Editing a 63-residue minibinder against a PIN domain-containing protein

The target is a PIN domain-containing protein from the TACK group of archaea, and the sequence shown may be one domain of it.

Target: MRRILLDSSFLLGITELSIGMEELMSIYPRAELLTTRSVIRELSQLAGRKRRAKVAIEVIRGYDVRVLEEFDGEADEDIVRAAKQLGCAVVTFDLKLKNELLREGVPVVYLRAKKKLVLEDPSKLSED

Starting binder: MSVEEEVEAMVRKVREVGASLEEVQEYIAFAEKEIKKTKDPELKKLLKRYDVMFNLELIRLAN

Every structure and outcome below was computed, with each effect read from how a structure prediction model rated the interface, and no experiment has confirmed any of it.

1. Trial 1 made one edit to the starting design, Lys48Gly. Predicted verdict: an equivalent binder, so the starting design stayed the working design. Residue 48 is in the binder's third helix. The lysine had packed on the target's Arg37 and Glu69 and formed a salt bridge with Asp72, though its positive charge also sat close to that of Arg37. Glycine has no side chain, and only slight contact with Arg37 and Glu69 remained. One plausible reading is that losing the salt bridge was offset by losing the repulsion from Arg37.

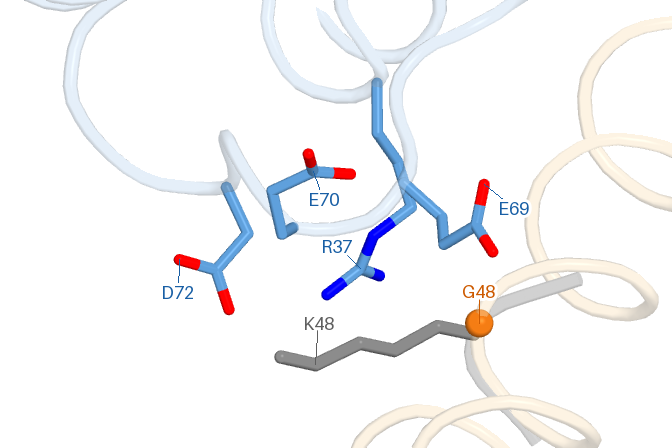
Close-up of Lys48Gly, with the old side chain in gray, the new residue in orange and the target's Arg37, Glu69, Glu70 and Asp72 in blue. Each close-up shows one of several predicted models, with close polar atoms joined by dashes; the text follows the consensus of the predictions, so the two can differ.

2. Trial 2 made two edits together, Asn55Leu and Ile59Asp, both in the third helix. The interface was predicted to be far less stable with them, and the working design was unchanged. Asn55 had packed on the target's Arg41 and Ser44 and hydrogen-bonded to Ser44. Ile59 had packed on Leu43, Ser44, Ala47, Ala53 and Ile57. The model no longer placed the pair with confidence, so there are no new contacts to read. A charged aspartate probably suits that greasy patch badly, but the trial can't separate its effect from that of Asn55Leu.

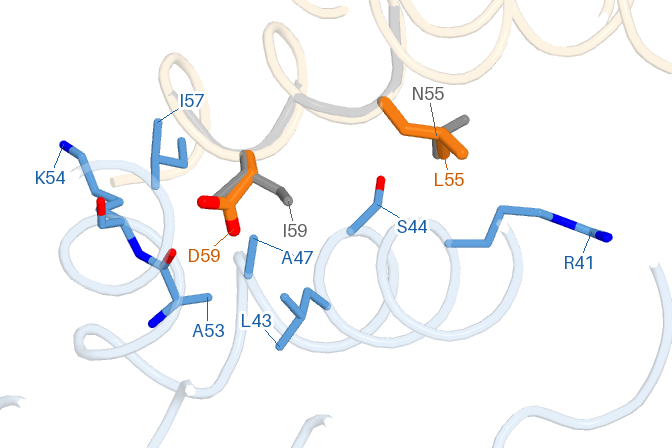
Close-up of Asn55Leu and Ile59Asp laid onto the earlier design's pose, with target residues including Arg41, Ser44, Ala47 and Ile57.

3. Trial 3 paired Lys45His with Val52Glu, again in the third helix. Predicted affinity showed a steep decline from the working design, which was kept. Lys45 had made no steady contact with the target, while Val52 had packed on the target's Arg37 and Val67. The variant had no reliable placement. Glutamate could in principle attract Arg37, but it would also put a charge beside the nonpolar Val67, which may be part of the problem. The two edits were not tested apart.

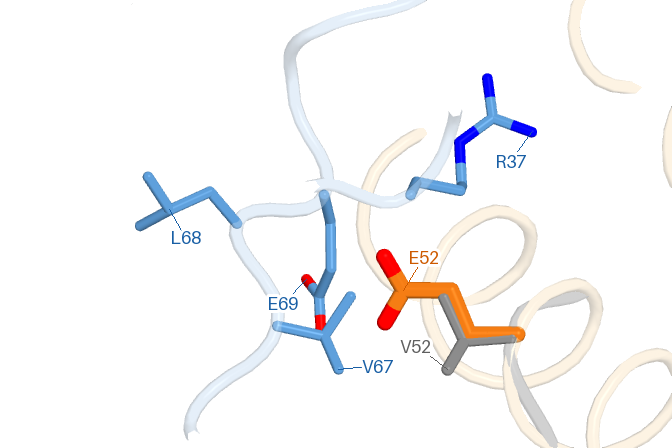
Close-up of Val52Glu laid onto the earlier design's pose, with the target's Arg37, Val67, Leu68 and Glu69.

4. Trial 4 made a single edit, Glu32Arg, in the second helix. With it introduced, the predicted affinity of the binder for the target fell sharply, and the working design stayed put. Glu32 had formed a salt bridge with the target's Arg41. Arginine reverses the charge, so a likely reason is that attraction gave way to repulsion on a stretch of target that also carries Arg37. The model could not settle on a pose for this variant.

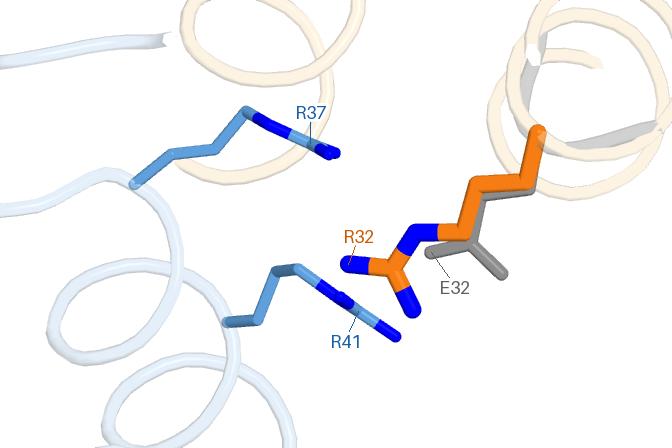
Close-up of Glu32Arg laid onto the earlier design's pose, with the target's Arg37 and Arg41.

5. Trial 5 returned to two of those positions at once, with Glu32Ser and Lys48Arg. Predicted verdict: a greatly improved binder, and the pair was carried into the working design. Ser32 kept only a slight touch on the target's Arg41, so the old salt bridge was gone. Arg48 kept the packing on Arg37 and Glu69 and the salt bridge with Asp72, then added packing on Glu70 and a hydrogen bond to that residue's backbone. It still sat near the like-charged Arg37. The binder's Asp51, already salt-bridged to Arg37, now packed on it too. The new contacts of Arg48 are a plausible source of the gain, but the edits came together and the share of each is unknown.

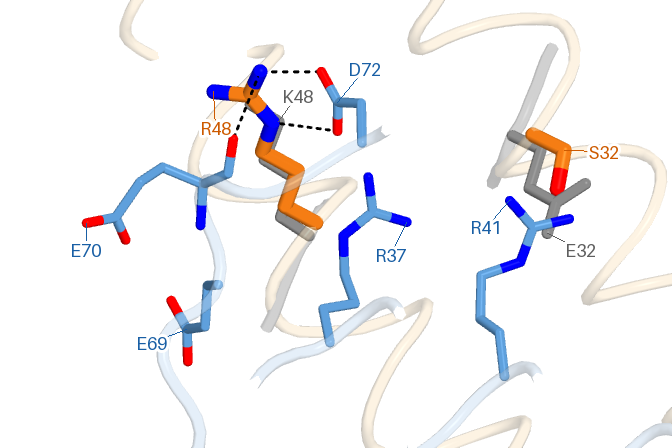
Close-up of Glu32Ser and Lys48Arg, with the target's Arg37, Arg41, Glu69, Glu70 and Asp72.

6. Trial 6 made one edit to the new working design, Leu56Phe, in the third helix. The interface was predicted to be more stable, and the edit was kept. Leu56 had packed on the target's Ile40 alone, whereas Phe56 reached both Ile40 and Ile57. The larger aromatic ring probably covers more of this nonpolar surface.

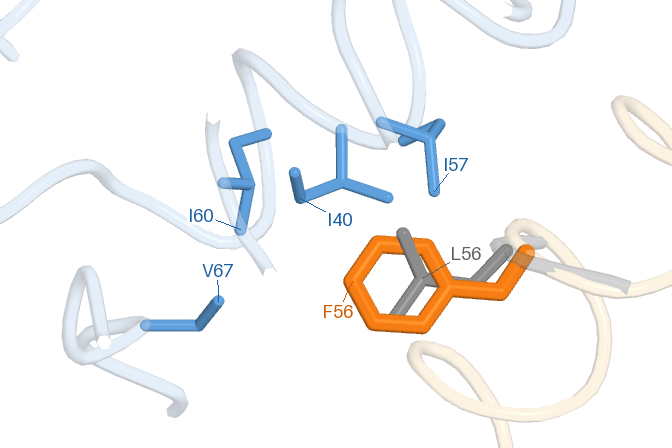
Close-up of Leu56Phe, with the target's Ile40, Ile57, Ile60 and Val67.

7. Trial 7 tested Asn55Tyr by itself. Predicted affinity dropped far below that of the working design, which was retained. Asn55 had packed on the target's Arg41 and Ser44 with a hydrogen bond to Ser44. Tyr55 packed on more residues, Arg37, Ile40, Arg41 and Ser44, but the hydrogen bond was gone. Elsewhere, Arg48 lost its hydrogen bond to the backbone of Glu70, and Asp51 no longer packed on Arg37. The bulkier side chain may have gained its own contacts at its neighbors' expense.

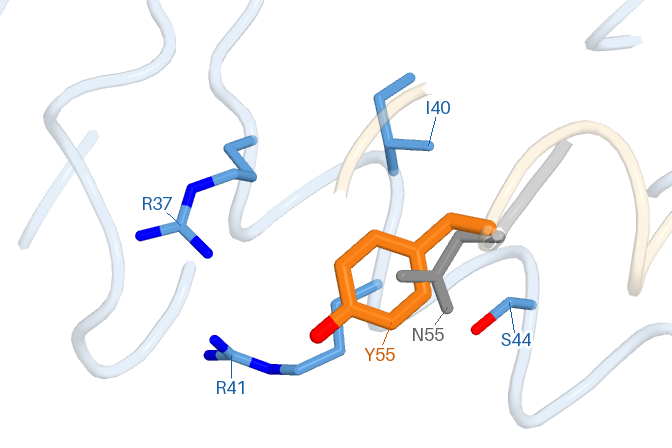
Close-up of Asn55Tyr, with the target's Arg37, Ile40, Arg41 and Ser44.

8. Trial 8 made the edit Asp51Ser, in the middle of the third helix. With it introduced, the binder's predicted affinity fell a long way, and the working design was unchanged. Asp51 had packed on the target's Arg37 and formed a salt bridge with it. Serine is smaller and uncharged, so it cannot replace that ionic contact, which is the likeliest reason for the drop. No dependable pose came back for the variant.

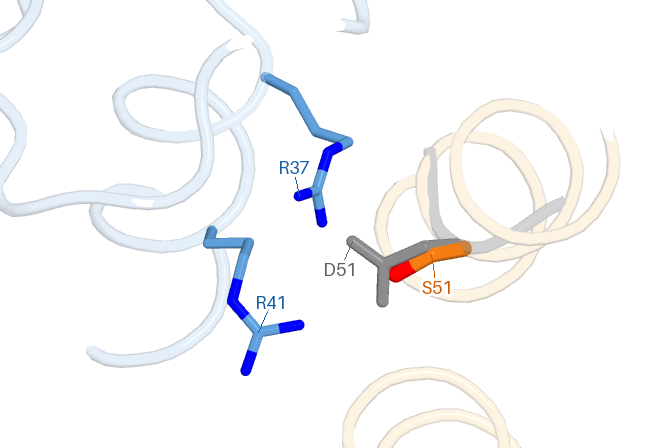
Close-up of Asp51Ser laid onto the earlier design's pose, with the target's Arg37 and Arg41.

9. Trial 9 moved to the second helix with Ile35His. Predicted verdict: a badly impaired binder, so the edit was dropped. Ile35 had only grazed the target's Arg37 and Asp72, and His35 grazed Asp72 alone. The larger changes were elsewhere: Arg48 lost its packing on Glu70 and its hydrogen bond to that residue's backbone, and Ile59 lost its packing on Ala53, while Phe56 gained packing on Val67. These losses fit the direction of the result, but the contacts don't show why so peripheral an edit would cost so much.

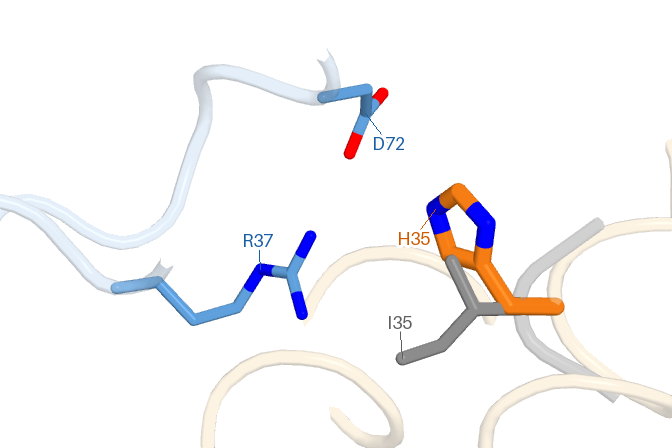
Close-up of Ile35His, with the target's Arg37 and Asp72.

10. Trial 10 made the edit Leu58Asn, in the third helix. The interface was predicted to be more stable than before, and the edit joined the working design. Leu58 had packed on the target's Ser44. Asn58 instead hydrogen-bonded to both the side chain and the backbone of Ser44. Ser44 is polar, so a side chain able to hydrogen-bond probably suits it better than a greasy one.

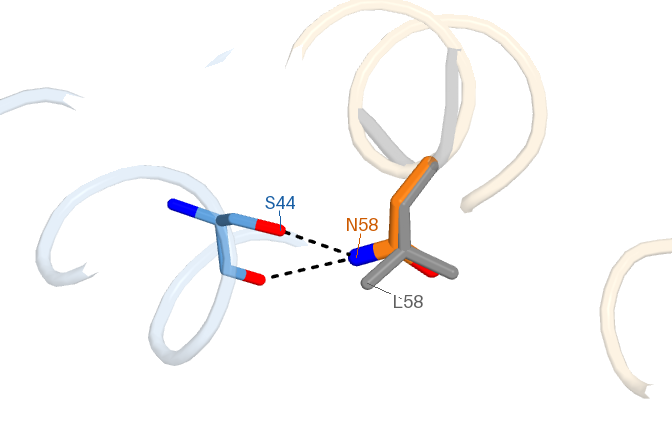
Close-up of Leu58Asn, with the target's Ser44.

11. Trial 11 combined Asn58Glu with Asn63Asp, the latter in the loop at the binder's end. Predicted affinity declined severely from the working design, which stayed as it was. Asn58 had been making its two hydrogen bonds to Ser44, and Asn63 had only brushed the target's Lys54. The model lost confidence in the pose. Glutamate is longer than asparagine and charged, so it may not have kept the Ser44 bonds, but the pairing leaves the cause open.

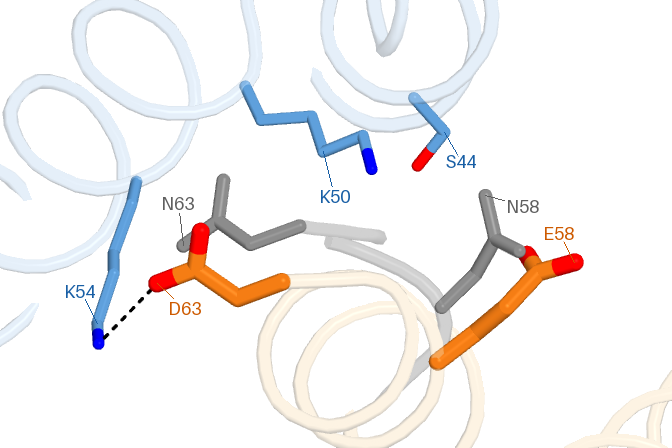
Close-up of Asn58Glu and Asn63Asp, with the target's Ser44, Lys50 and Lys54.

12. Trial 12 paired Asp51Ala with Ile59Gln. With both introduced, the predicted affinity of the binder fell heavily, and neither was kept. Asp51 had held its salt bridge to the target's Arg37, and Ile59 had packed on Leu43, Ser44, Ala47, Ala53, Lys54 and Ile57. Alanine removes the charge, and glutamine brings a polar group to a mostly nonpolar patch. Either could plausibly hurt, and with no trustworthy pose the two can't be told apart.

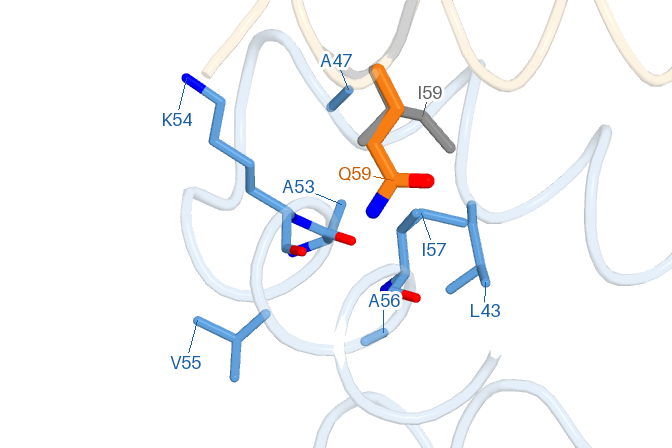
Close-up of Ile59Gln laid onto the earlier design's pose, with target residues including Leu43, Ala47, Ala53 and Ile57.

13. Trial 13 combined Ile35Asn with Ile59Trp. Predicted verdict: a much poorer binder, and the working design held. Ile35 had touched the target's Arg37 and Asp72 only lightly, while Ile59 had packed across its broad patch around Ala47 and Ile57. Tryptophan is nonpolar enough for that patch but far larger than isoleucine, so it may not have fitted. The variant had no confident placement, and the part played by Ile35Asn is unknown.

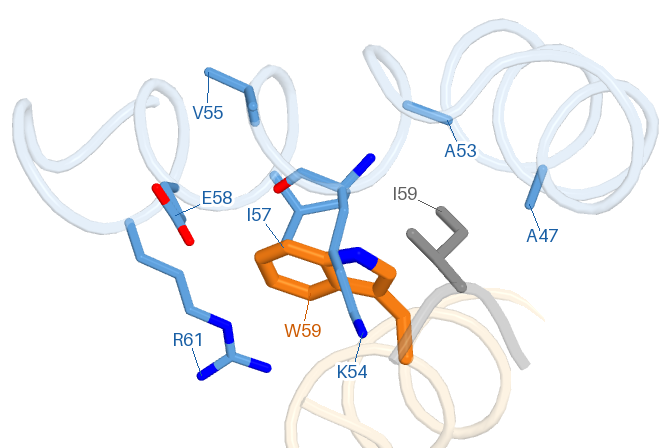
Close-up of Ile59Trp laid onto the earlier design's pose, with target residues including Ala47, Ala53, Lys54 and Ile57.

14. Trial 14 made the single edit Asp51Asn. The interface was predicted to be far less stable, and the edit was not kept. Asparagine is nearly the same size and shape as aspartate but carries no charge, so it could not keep the salt bridge with the target's Arg37. That makes the lost charge, more than any change of size, the probable reason. Here too the pose was uncertain.

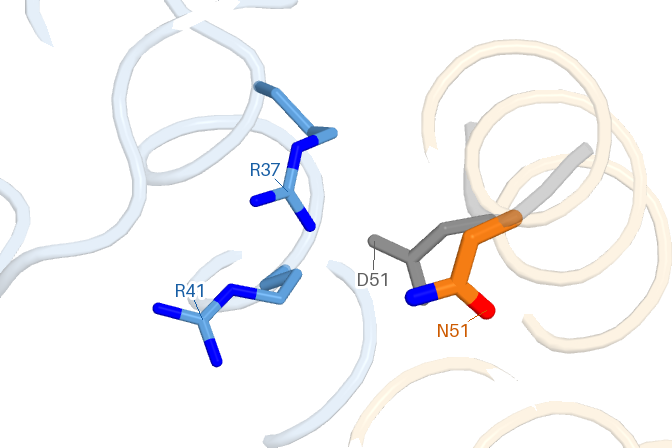
Close-up of Asp51Asn laid onto the earlier design's pose, with the target's Arg37 and Arg41.

15. Trial 15 paired Phe56Glu with Ala62Tyr. Predicted affinity sank far below the working design's, and both edits were discarded. By this point Phe56 packed on the target's Ile40, Ile57, Ile60 and Arg61, and Ala62, in the end loop, packed on Ala47. Glutamate would put a charge among the isoleucines, and tyrosine is much bulkier than alanine. Both are plausible faults, but the model gave no firm pose and the trial doesn't divide the blame.

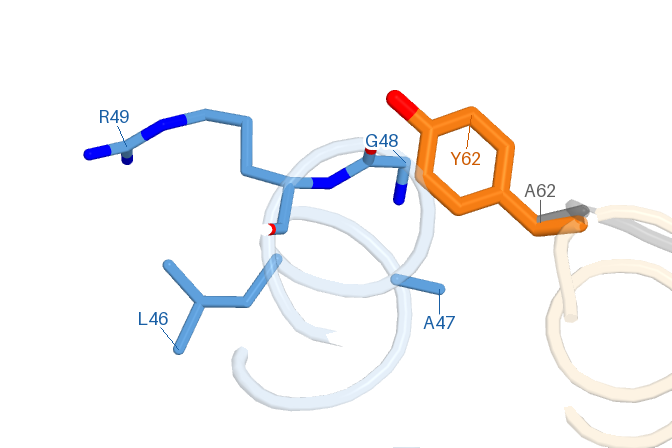
Close-up of Ala62Tyr laid onto the earlier design's pose, with the target's Leu46, Ala47, Gly48 and Arg49.

16. Trial 16 combined Phe56Trp with Ile59Val. With the pair introduced, predicted affinity fell, though less drastically than in many other trials, and the working design stayed. Trp56 packed on the same four target residues as Phe56. Val59 kept Ser44, Ala47, Lys54 and Ile57 but lost Leu43 and Ala53. Asp51 gained packing on Arg41, and Arg49 lost its packing on Glu69. The smaller valine covering less of the patch is a reasonable explanation, though not an isolated one.

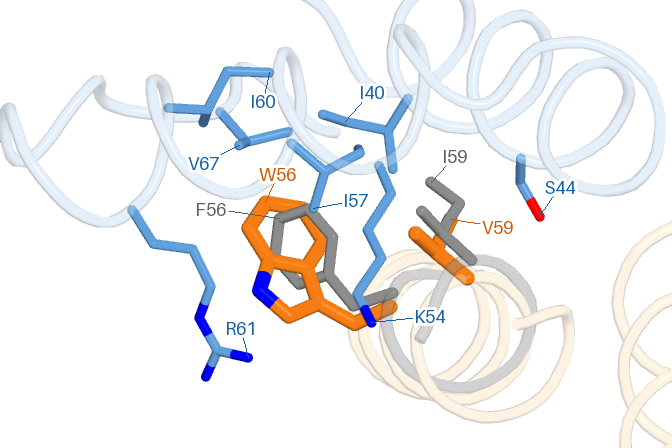
Close-up of Phe56Trp and Ile59Val, with target residues including Ile40, Ser44, Ile57 and Ile60.

The overall best was therefore the working design from trial 10, carrying Glu32Ser, Lys48Arg, Leu56Phe and Leu58Asn. It was predicted to be far better than the start.

Final binder: MSVEEEVEAMVRKVREVGASLEEVQEYIAFASKEIKKTKDPELKKLLRRYDVMFNFENIRLAN

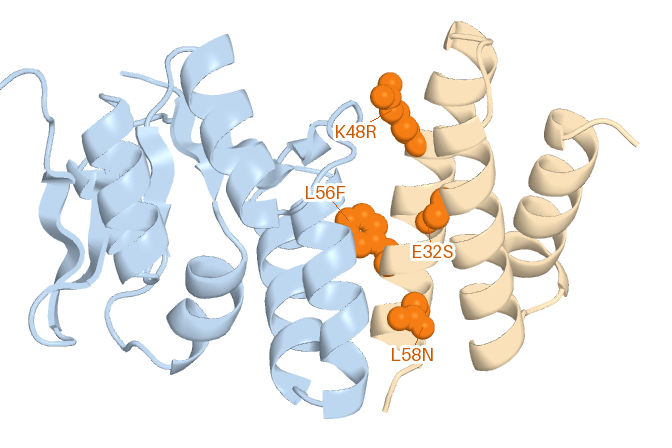
The whole final complex, with the target in pale blue, the binder in pale orange and the side chains that differ from the start shown as orange spheres.

What this target wants, as far as the predictions go, is a third helix with charge at one end and a nonpolar face toward the other. Position 51 gave the clearest lesson: they favor aspartate, opposite the target's Arg37, since serine and asparagine each failed alone. At 48, arginine arrived with the best contacts to Glu69, Glu70 and Asp72, but its gain was shared with Glu32Ser, and glycine had cost nothing in the starting design. At 32, arginine should be avoided near Arg41, while serine was tolerated in company.

Further along, position 56 favors a large nonpolar side chain over Ile40 and Ile57; phenylalanine beat leucine, and tryptophan was tried only alongside another edit. Position 59 looks best as isoleucine, though each of its replacements was tested in a pair. Near Ser44, asparagine is favored at both 55 and 58: tyrosine at 55 did badly despite touching more of the target, and leucine at 58 was weaker. Valine at 52, beside Val67, and alanine at 62, against Ala47, are best left alone, on evidence from paired edits only. Ile35 also merits caution, since histidine there was costly for reasons the contacts don't explain.